The target was small ribosomal subunit protein bS6.

Target sequence: MNQYETVFILTPVLSDVQMKEAVEKFKGILQAEGAEIINEENWGLKKLAYPIQKKSTGFYQLVEFNADPTVIDKLELNFRRDERVIRFLTFKMDKYAAEYAAKRRSVKSNKKED

Starting minibinder sequence: GVEVRRDENFVEVVNERGLTVDISAFPDEDGELVLLAWVIVDGEEDGIGVRYGPSPEEQIELLEERLEKYDEEIAEKAVEAVREVLQ

The predicted pose of the binder on its target:
């Protein structure tokens, strides 16, 4: 069981409902494979480094989770097969990255109360 | 050599053998630096994101360290360009 984060970029031609459905699909795949979702962040519409599939922007979504390494192959296969996903990146956290991620989540929770 | 292209939020570095690094640099919803990098070899992408660290400078150092596994000149030029974009 390792801690991961994945960033995936969805085509900008989705409605809000379609974007949420896509995000829930990938969270569902993770959960069905035994992953534990720790956090999710919607970074919104952002410019791409270069056009991908003739799009210059995309919806960026972050998910942080704990999973067995074998889950990553299945997640990324599903990203590659989904036309709505234009790019993705999955990163395995080492001890220090996990500590900073936890600290960031704690700071965000406190800020929301103020 | 190494070719560098950049814009407001991104850096692309390509060497003479076609090794390509794409980097996106932008703030997250809390204003913290996000660096997302893809290394592209023969059309295959490998993501090496480096958004976590005590400071932007440490994130940039981690980016350089991870890129050096692929090519030292690419790593040096990519980091130089990222620092210029972030000024």
């Amino acid at each position: 069981m390792n801690q991961y984060e994945t960033v995936f970029i969805l085509t900008p031609v989705l409605s809000d409902v379609q974007m949420k459905e896509a995000v829930e699909k990938f969270k569902g795949i993770l959960q069905a494979e035994g992953a534990e979702i720790i956090n999710e962040e919607n970074w919104g519409l952002k410019k791409l480094a270069y056009p991908i599939q003739k799009k210059s922007t995309g919806f960026y979504q972050l998910v942080e989770f704990n999973a067995d390494p074998t889950v990553i192959d299945k997640l990324e296969l599903n990203f590659r097969r989904d036309e709505r996903v234009i790019r993705f990146l999955t990163f395995k956290m080492d001890k220090y990255a996990a500590e900073y991620a936890a600290k960031r989540r704690s700071v965000k929770s406190n800020k929301k109360e103020d | 050599g190494v070719e560098v292209r950049r814009d407001e939020n991104f850096v692309e570095v390509v060497n003479e053998r076609g090794l390509t690094v794409d980097i996106s640099a932008f703030p997250d919803e809390d204003g913290e630096l996000v660096l997302l990098a893809w290394v592209i070899v023969d059309g295959e992408e490998d993501g090496i994101g480096v958004r976590y660290g005590p400071s932007p400078e440490e994130q940039i150092e981690l980016l350089e360290e991870r890129l050096e596994k692929y090519d030292e000149e690419i790593a040096e030029k990519a980091v130089e360009a990222v620092r210029e974009v972030l000024q």

Every structure and binding outcome described here was predicted by computation, and none was measured in an experiment.

The first candidate combined R51E and R66F. The binder's loop residue R51 had formed salt bridges with target E5 and E41, while its helix residue R66 rested on target F91. This form was predicted to grip the target far less tightly. No reliable pose emerged, but a glutamate facing two target glutamates would plausibly turn attraction into repulsion. The starting design remained the running best.

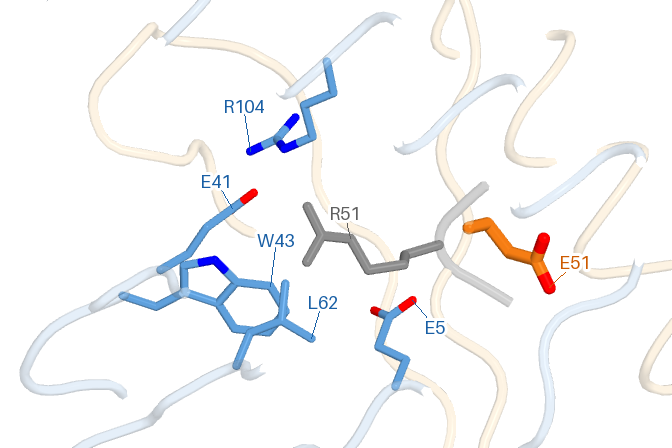
R51E is shown near target E5, E41 and R104, with the old side chain gray, the new one orange and target residues blue. Dashes in these pictures mark polar contacts in a single prediction; the text follows the consensus of the predictions, so the two can differ.

Next came W38Y with R66T. On binder strand 4, W38 had packed against target R87 and L89 and hydrogen-bonded to the F88 backbone; binder R66 had touched target F91. The pair made the design bind far worse in the prediction. Its placement was uncertain, though tyrosine may have been unable to reproduce tryptophan's broad surface and hydrogen-bond geometry.

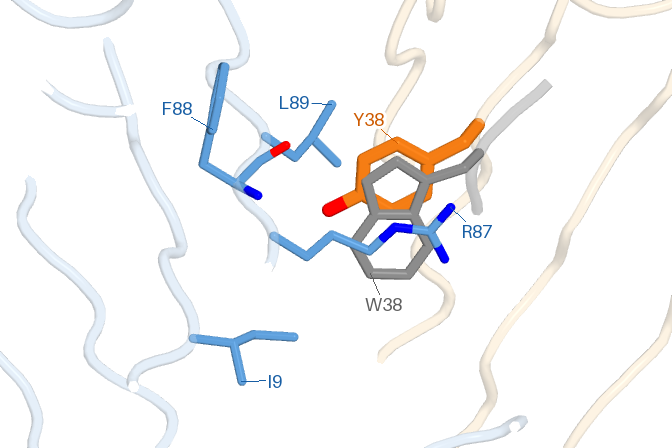
W38Y is shown with target R87, F88 and L89.

I40W and Y52W enlarged two binder side chains. I40, on strand 4, had grazed target R87, while loop residue Y52 had hydrogen-bonded to target E5 and E64 and lain against M93, A97, Y100 and A101. These replacements were expected to weaken binding. W40 made only glancing contact. W52 kept the bond to target E5 and packed on Y100 and R104, but lost the other partners, suggesting that the larger ring fitted less well.

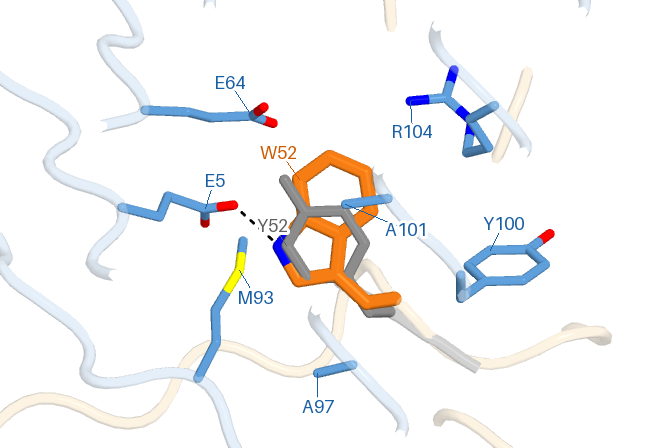
Y52W is shown with target E5, E64, Y100 and R104.

F10W was then paired with D22F. On binder strand 2, F10 had covered target A49; on strand 3, D22 had a hydrogen bond to target Y50 and a salt bridge to R87. Owing to these changes, the modelled complex weakened. The new contacts could not be assigned reliably, but phenylalanine cannot form a salt bridge, which offered one likely cost.

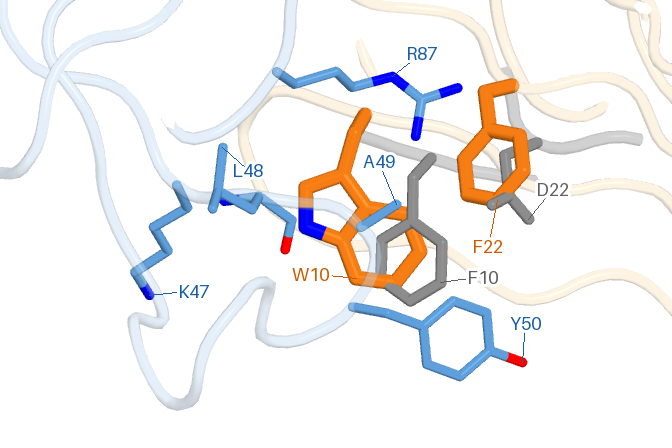
F10W and D22F are shown with target A49, Y50 and R87.

Another candidate carried S24E, F26H and G53P. On binder strand 3, S24 had brushed target A49 and Y60, and F26 had packed against W43, K46 and Y60. Binder loop residue G53 had skimmed target Y100. Together the replacements seemed to help predicted binding. E24 reached the target's A49 backbone and Y60 with hydrogen bonds, H26 kept the old ring's partners, and P53 made no lasting contact. Glutamate's longer reach was a plausible source of the gain, though it was not tested alone. All three were carried forward as the running best.

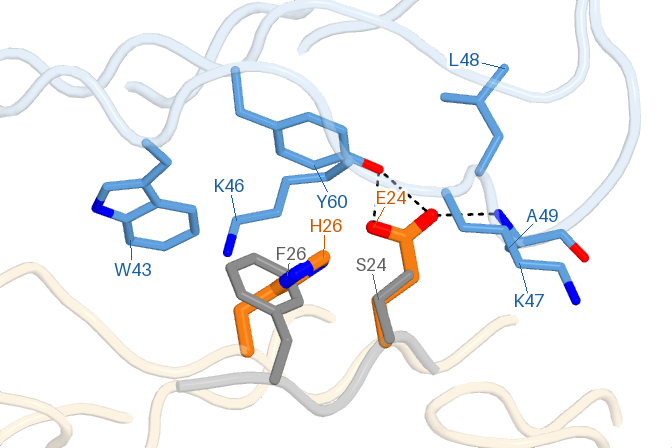
F26H and S24E are shown with target W43, K46, A49 and Y60.

D28E, W38D and Y52L followed. Binder D28, on strand 3, had touched target W43 and paired with R104; W38 had covered target R87 and L89; and Y52 had leaned on the target helix around Y100. Placed in the running best, the set shifted computed binding very unfavorably. There was no trustworthy pose, but removing two large aromatic rings probably sacrificed substantial packing.

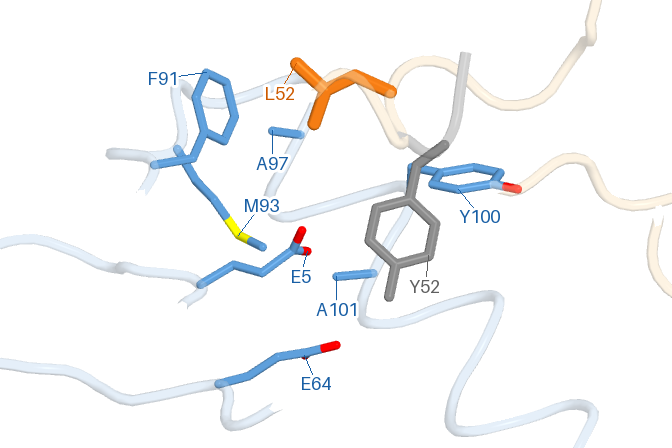
Y52L is shown with target M93, A97, Y100 and A101.

D22Y and R51Y put tyrosines where the binder had made salt bridges, from D22 to target R87 and from R51 to target E5 and E41. This version was predicted to hold the target much less tightly. Y22 retained only packing on target Y50, and Y51 found no steady partner. Neutral rings apparently could not stand in for the paired charges.

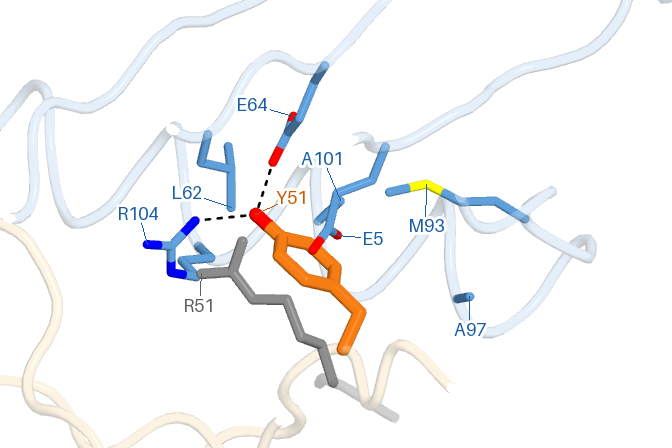
R51Y is shown with target E5, L62 and R104.

The next candidate brought together E24M, G49V and R51I. Binder E24 had hydrogen-bonded to target A49 and Y60, G49 on strand 5 had grazed target L89 and F91, and R51 had bridged target E5 and E41. By computation, the changes made it bind far worse. No dependable structure resulted, although the hydrophobic side chains at 24 and 51 could not have supplied the same polar bonds.

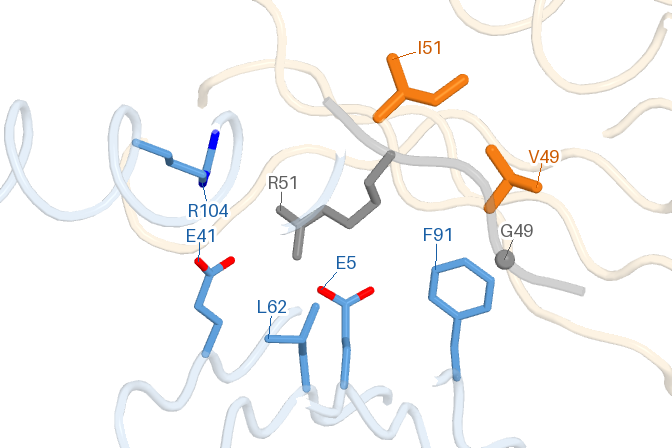
R51I and G49V are shown with target E5, E41 and F91.

F10Y, D28L and E29W were tried together. Binder F10 had rested on target A49, D28 had contacted target W43 and R104, and loop residue E29 had hydrogen-bonded to the target's N42 backbone. The combination was expected to weaken binding. Y10 and L28 kept the packing on target A49 and W43, and W29 met target K108. Both old acids had sat near target E41, so losing their salt bridge and hydrogen bond may have outweighed any relief from repulsion.

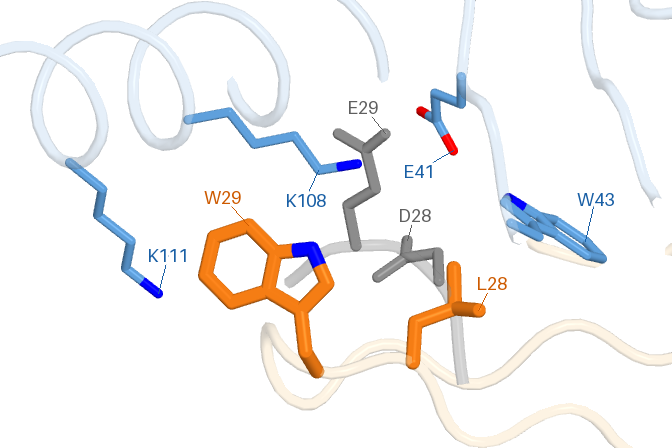
E29W and D28L are shown with target E41, W43 and K108, with the old binder laid onto the new pose.

D28A came with G47T. Binder D28 had engaged target W43 and R104, while G47, on strand 5, had scarcely reached target L89 and T90. With these replacements, the predicted complex weakened. A28 still touched target W43, and T47 packed on target L89. However, the salt bridge at 28 disappeared, as did one from binder D30 to target K108, and the added packing apparently did not compensate.

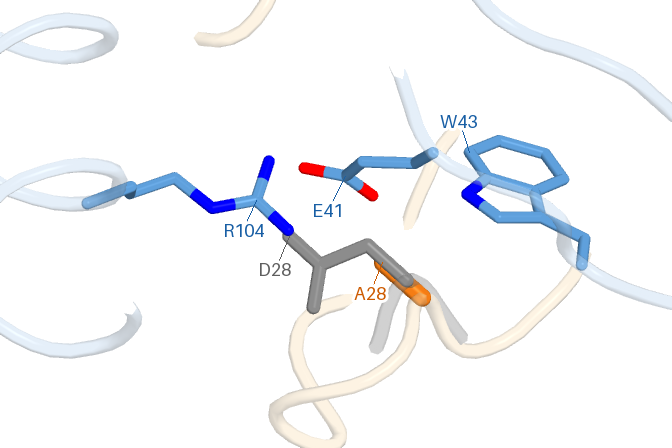
D28A is shown with target E41, W43 and R104.

E12V and T20R altered binder strands 2 and 3. E12 had only brushed target Y50, and T20 had no consistent contact. In the model, the pair seemed to help binding. V12 settled on target A49 and R20 on Y50, while binder D22, L36 and W38 gained packing on target R87, L89 and I9, respectively. The wider contact probably outweighed placing R20 near the like-charged target R87. Both replacements joined the running best.

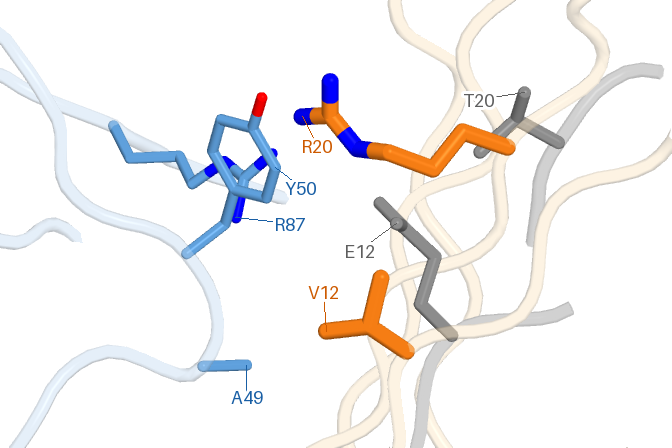
T20R and E12V are shown with target A49, Y50 and R87.

I40Y was combined with P53A. Binder I40 had lightly touched target R87, and P53 had no stable partner. Introduced into the running best, they moved predicted binding sharply in the unfavorable direction. Yet Y40 gained hydrogen bonds to target Y50 and R87, and A53 grazed target Y100. Some packing on target R104 and L89 was lost elsewhere, but the contacts did not readily explain so large a decline.

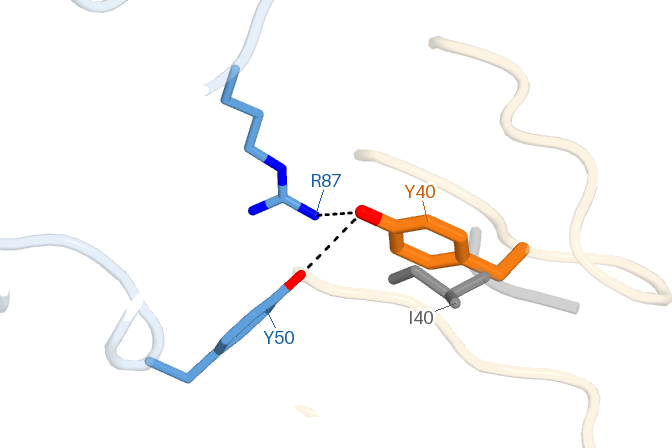
I40Y is shown with target Y50 and R87.

F10S and E32D shortened two binder side chains. F10 had lain against target A49, while E32, on strand 4, had a hydrogen bond to target Y100 and a salt bridge to R104. This form was predicted to grip the target more tightly. S10 still touched target A49, D32 had no steady contact, and binder Y52 gained a hydrogen bond to target R104. These contacts left the improvement largely unexplained. The candidate became the running best.

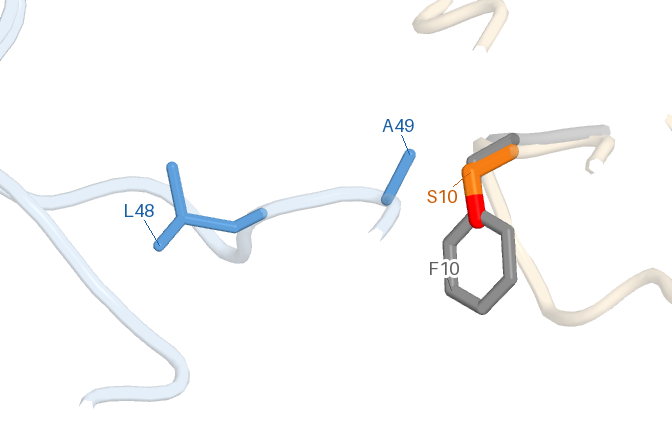
F10S is shown with target L48 and A49.

R5M, I48F and R51I came next. Binder R5, on strand 1, had skimmed target A49 and Y50; I48, on strand 5, had grazed target L89; and R51 had paired with target E5 and E41. The replacements made the modelled design bind much worse. M5 had no lasting contact, F48 remained peripheral, and I51 packed on target F91. Loss of the arginine's salt bridges was again a likely cause.

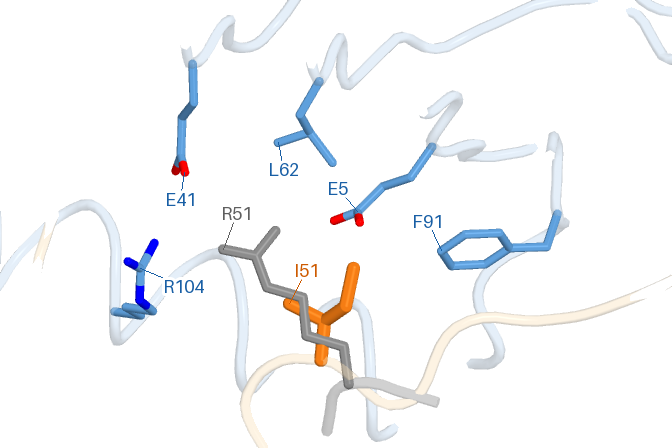
R51I is shown with target E5, E41 and F91.

Another candidate contained D22M, G49L and R51T. Binder D22 had contacted target Y50 and R87, G49 had lain at the edge of target L89 and F91, and R51 had held target E5 and E41. The set was expected to weaken binding greatly. M22 packed on target Y50, L49 on target E5 and V7, and T51 on target R104. That packing seemed a poor exchange for the salt bridges at 22 and 51.

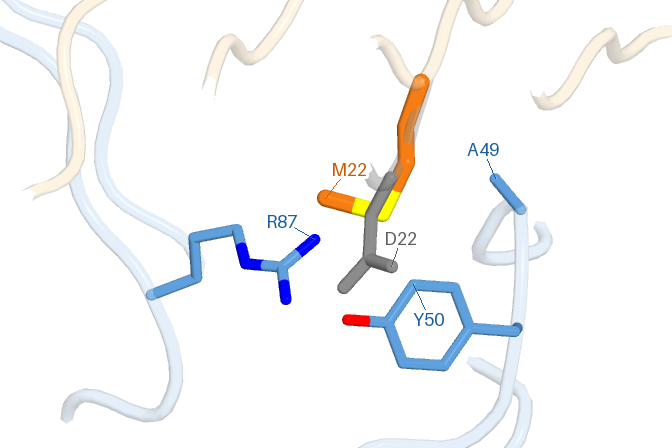
D22M is shown with target A49, Y50 and R87.

E24F, Y52H and P54F were introduced together. Binder E24 had hydrogen-bonded to target A49 and Y60, Y52 had nestled against target M93, A97, Y100, A101 and R104, and P54 had touched target Y100. As a result of the changes, the computed complex weakened markedly. F24 packed on target W43, K46 and Y60, perhaps displacing binder H26, which lost target W43 and Y60. Neither H52 nor F54 held a steady contact, suggesting that this stretch of loop had disengaged.

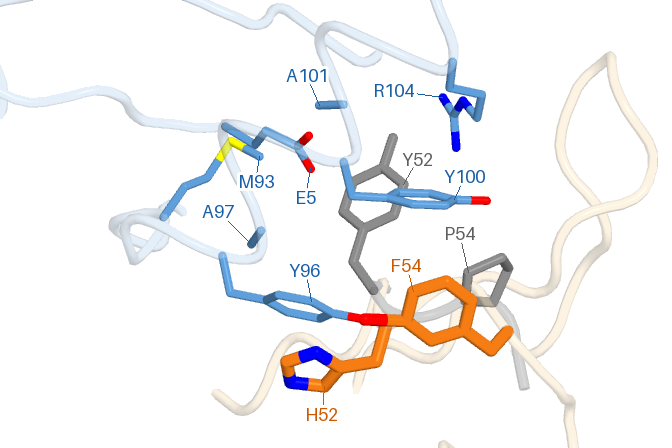
Y52H and P54F are shown with target M93, A97, Y100 and R104.

V12I, E24D and E45D each changed side-chain size by one carbon. Binder V12 had packed on target A49, E24 on target L48, A49 and Y60, and E45, on strand 5, had paired with target R87. The trio seemed to hurt predicted binding badly. I12 made only light contact, D24 kept the hydrogen bonds but lost the packing, and D45 lost the salt bridge. Reach apparently mattered as well as charge.

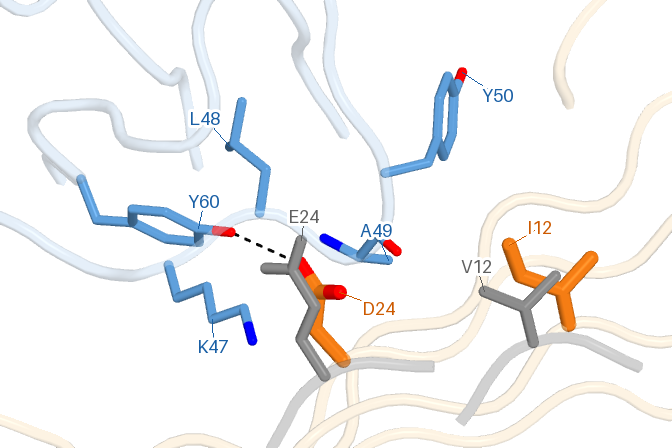
E24D and V12I are shown with target L48, A49, Y50 and Y60.

V14T was paired with P27F. Binder V14, on strand 2, had no regular target contact, and P27, on strand 3, had brushed target W43 and K46. In the running best, these replacements shifted modelled binding unfavorably. T14 found no partner, and F27 merely grazed target K46. The cost may have been indirect, since binder E29 lost a salt bridge to target K108 and binder L36 lost packing on target L89.

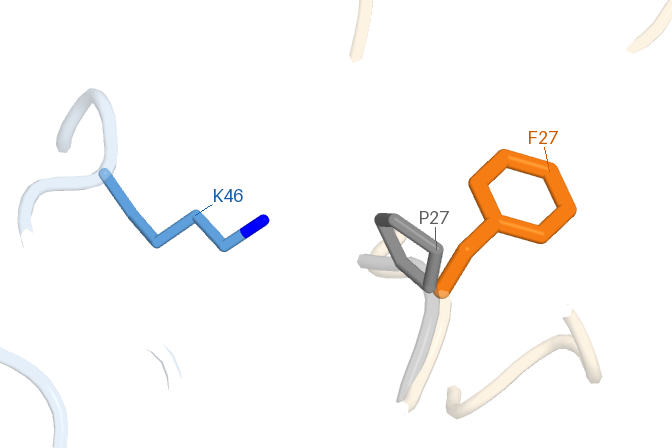
P27F is shown with target K46.

S10A was tried alongside D28A and G47T. Binder S10 had touched target A49, D28 had engaged target W43 and R104, and G47 had skimmed target L89. This form was predicted to grip far less tightly. A10 kept its contact and T47 packed on target L89, but A28 only grazed target R104. Losing both packing and a salt bridge at 28 probably contributed.

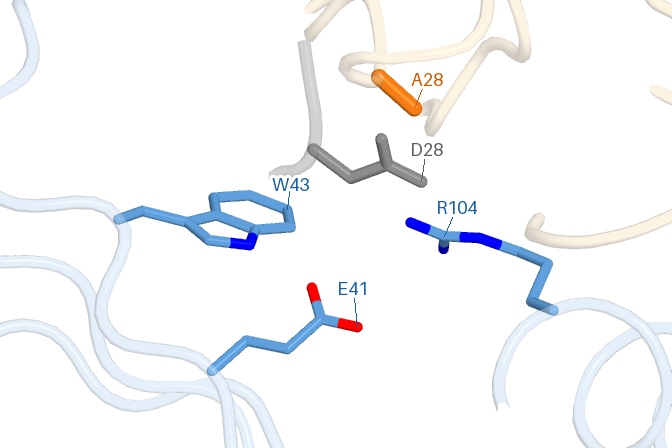
D28A is shown with target E41, W43 and R104.

The best design overall carried F10S, E12V, T20R, S24E, F26H, E32D and G53P. It was predicted to bind far better than the starting design, and its interface was modelled with confidence.

Final sequence: GVEVRRDENSVVVVNERGLRVDIEAHPDEDGDLVLLAWVIVDGEEDGIGVRYPPSPEEQIELLEERLEKYDEEIAEKAVEAVREVLQ

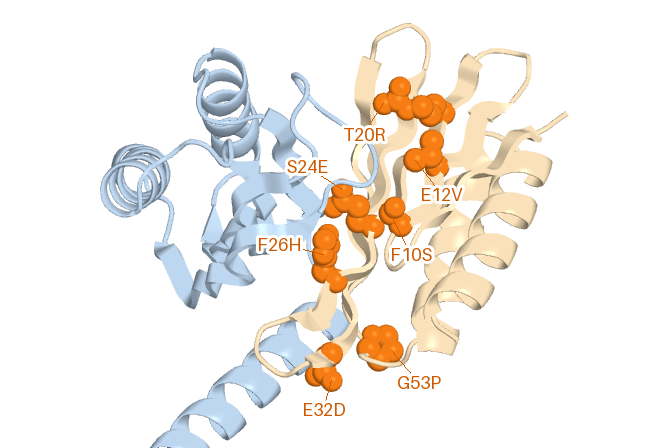
The whole final complex is shown with the target pale blue, the binder pale orange and side chains that differ from the start as orange spheres.

Because every candidate changed several residues, the preferences at single positions remained inferences. The predictions favored a binder that matched the target's charges patch by patch. Binder R51 faced target E5 and E41, and every candidate that replaced it fared far worse. Acids suited the basic patches, with binder D22 and E45 at target R87, binder D28 and D30 at target R104, and binder E29 at target K108.

The predictions also favored particular shapes: tryptophan at binder position 38 against target I9, R87 and L89, tyrosine at 52 against the target helix around Y100, and glutamate at 24, long enough to combine packing with hydrogen bonds to target A49 and Y60. A ring at binder position 26 covered target W43, K46 and Y60, while valine at 12 and arginine at 20 extended the contact over target A49 and Y50. A small serine was sufficient at 10.

They disfavored trading salt bridges for hydrophobic bulk, shortening the binder's glutamates at 24 and 45, and substituting other rings for W38 or Y52. Candidates that added aromatic side chains at the lightly touching binder positions 27, 40 and 48 were also predicted to bind less well, even when new hydrogen bonds appeared.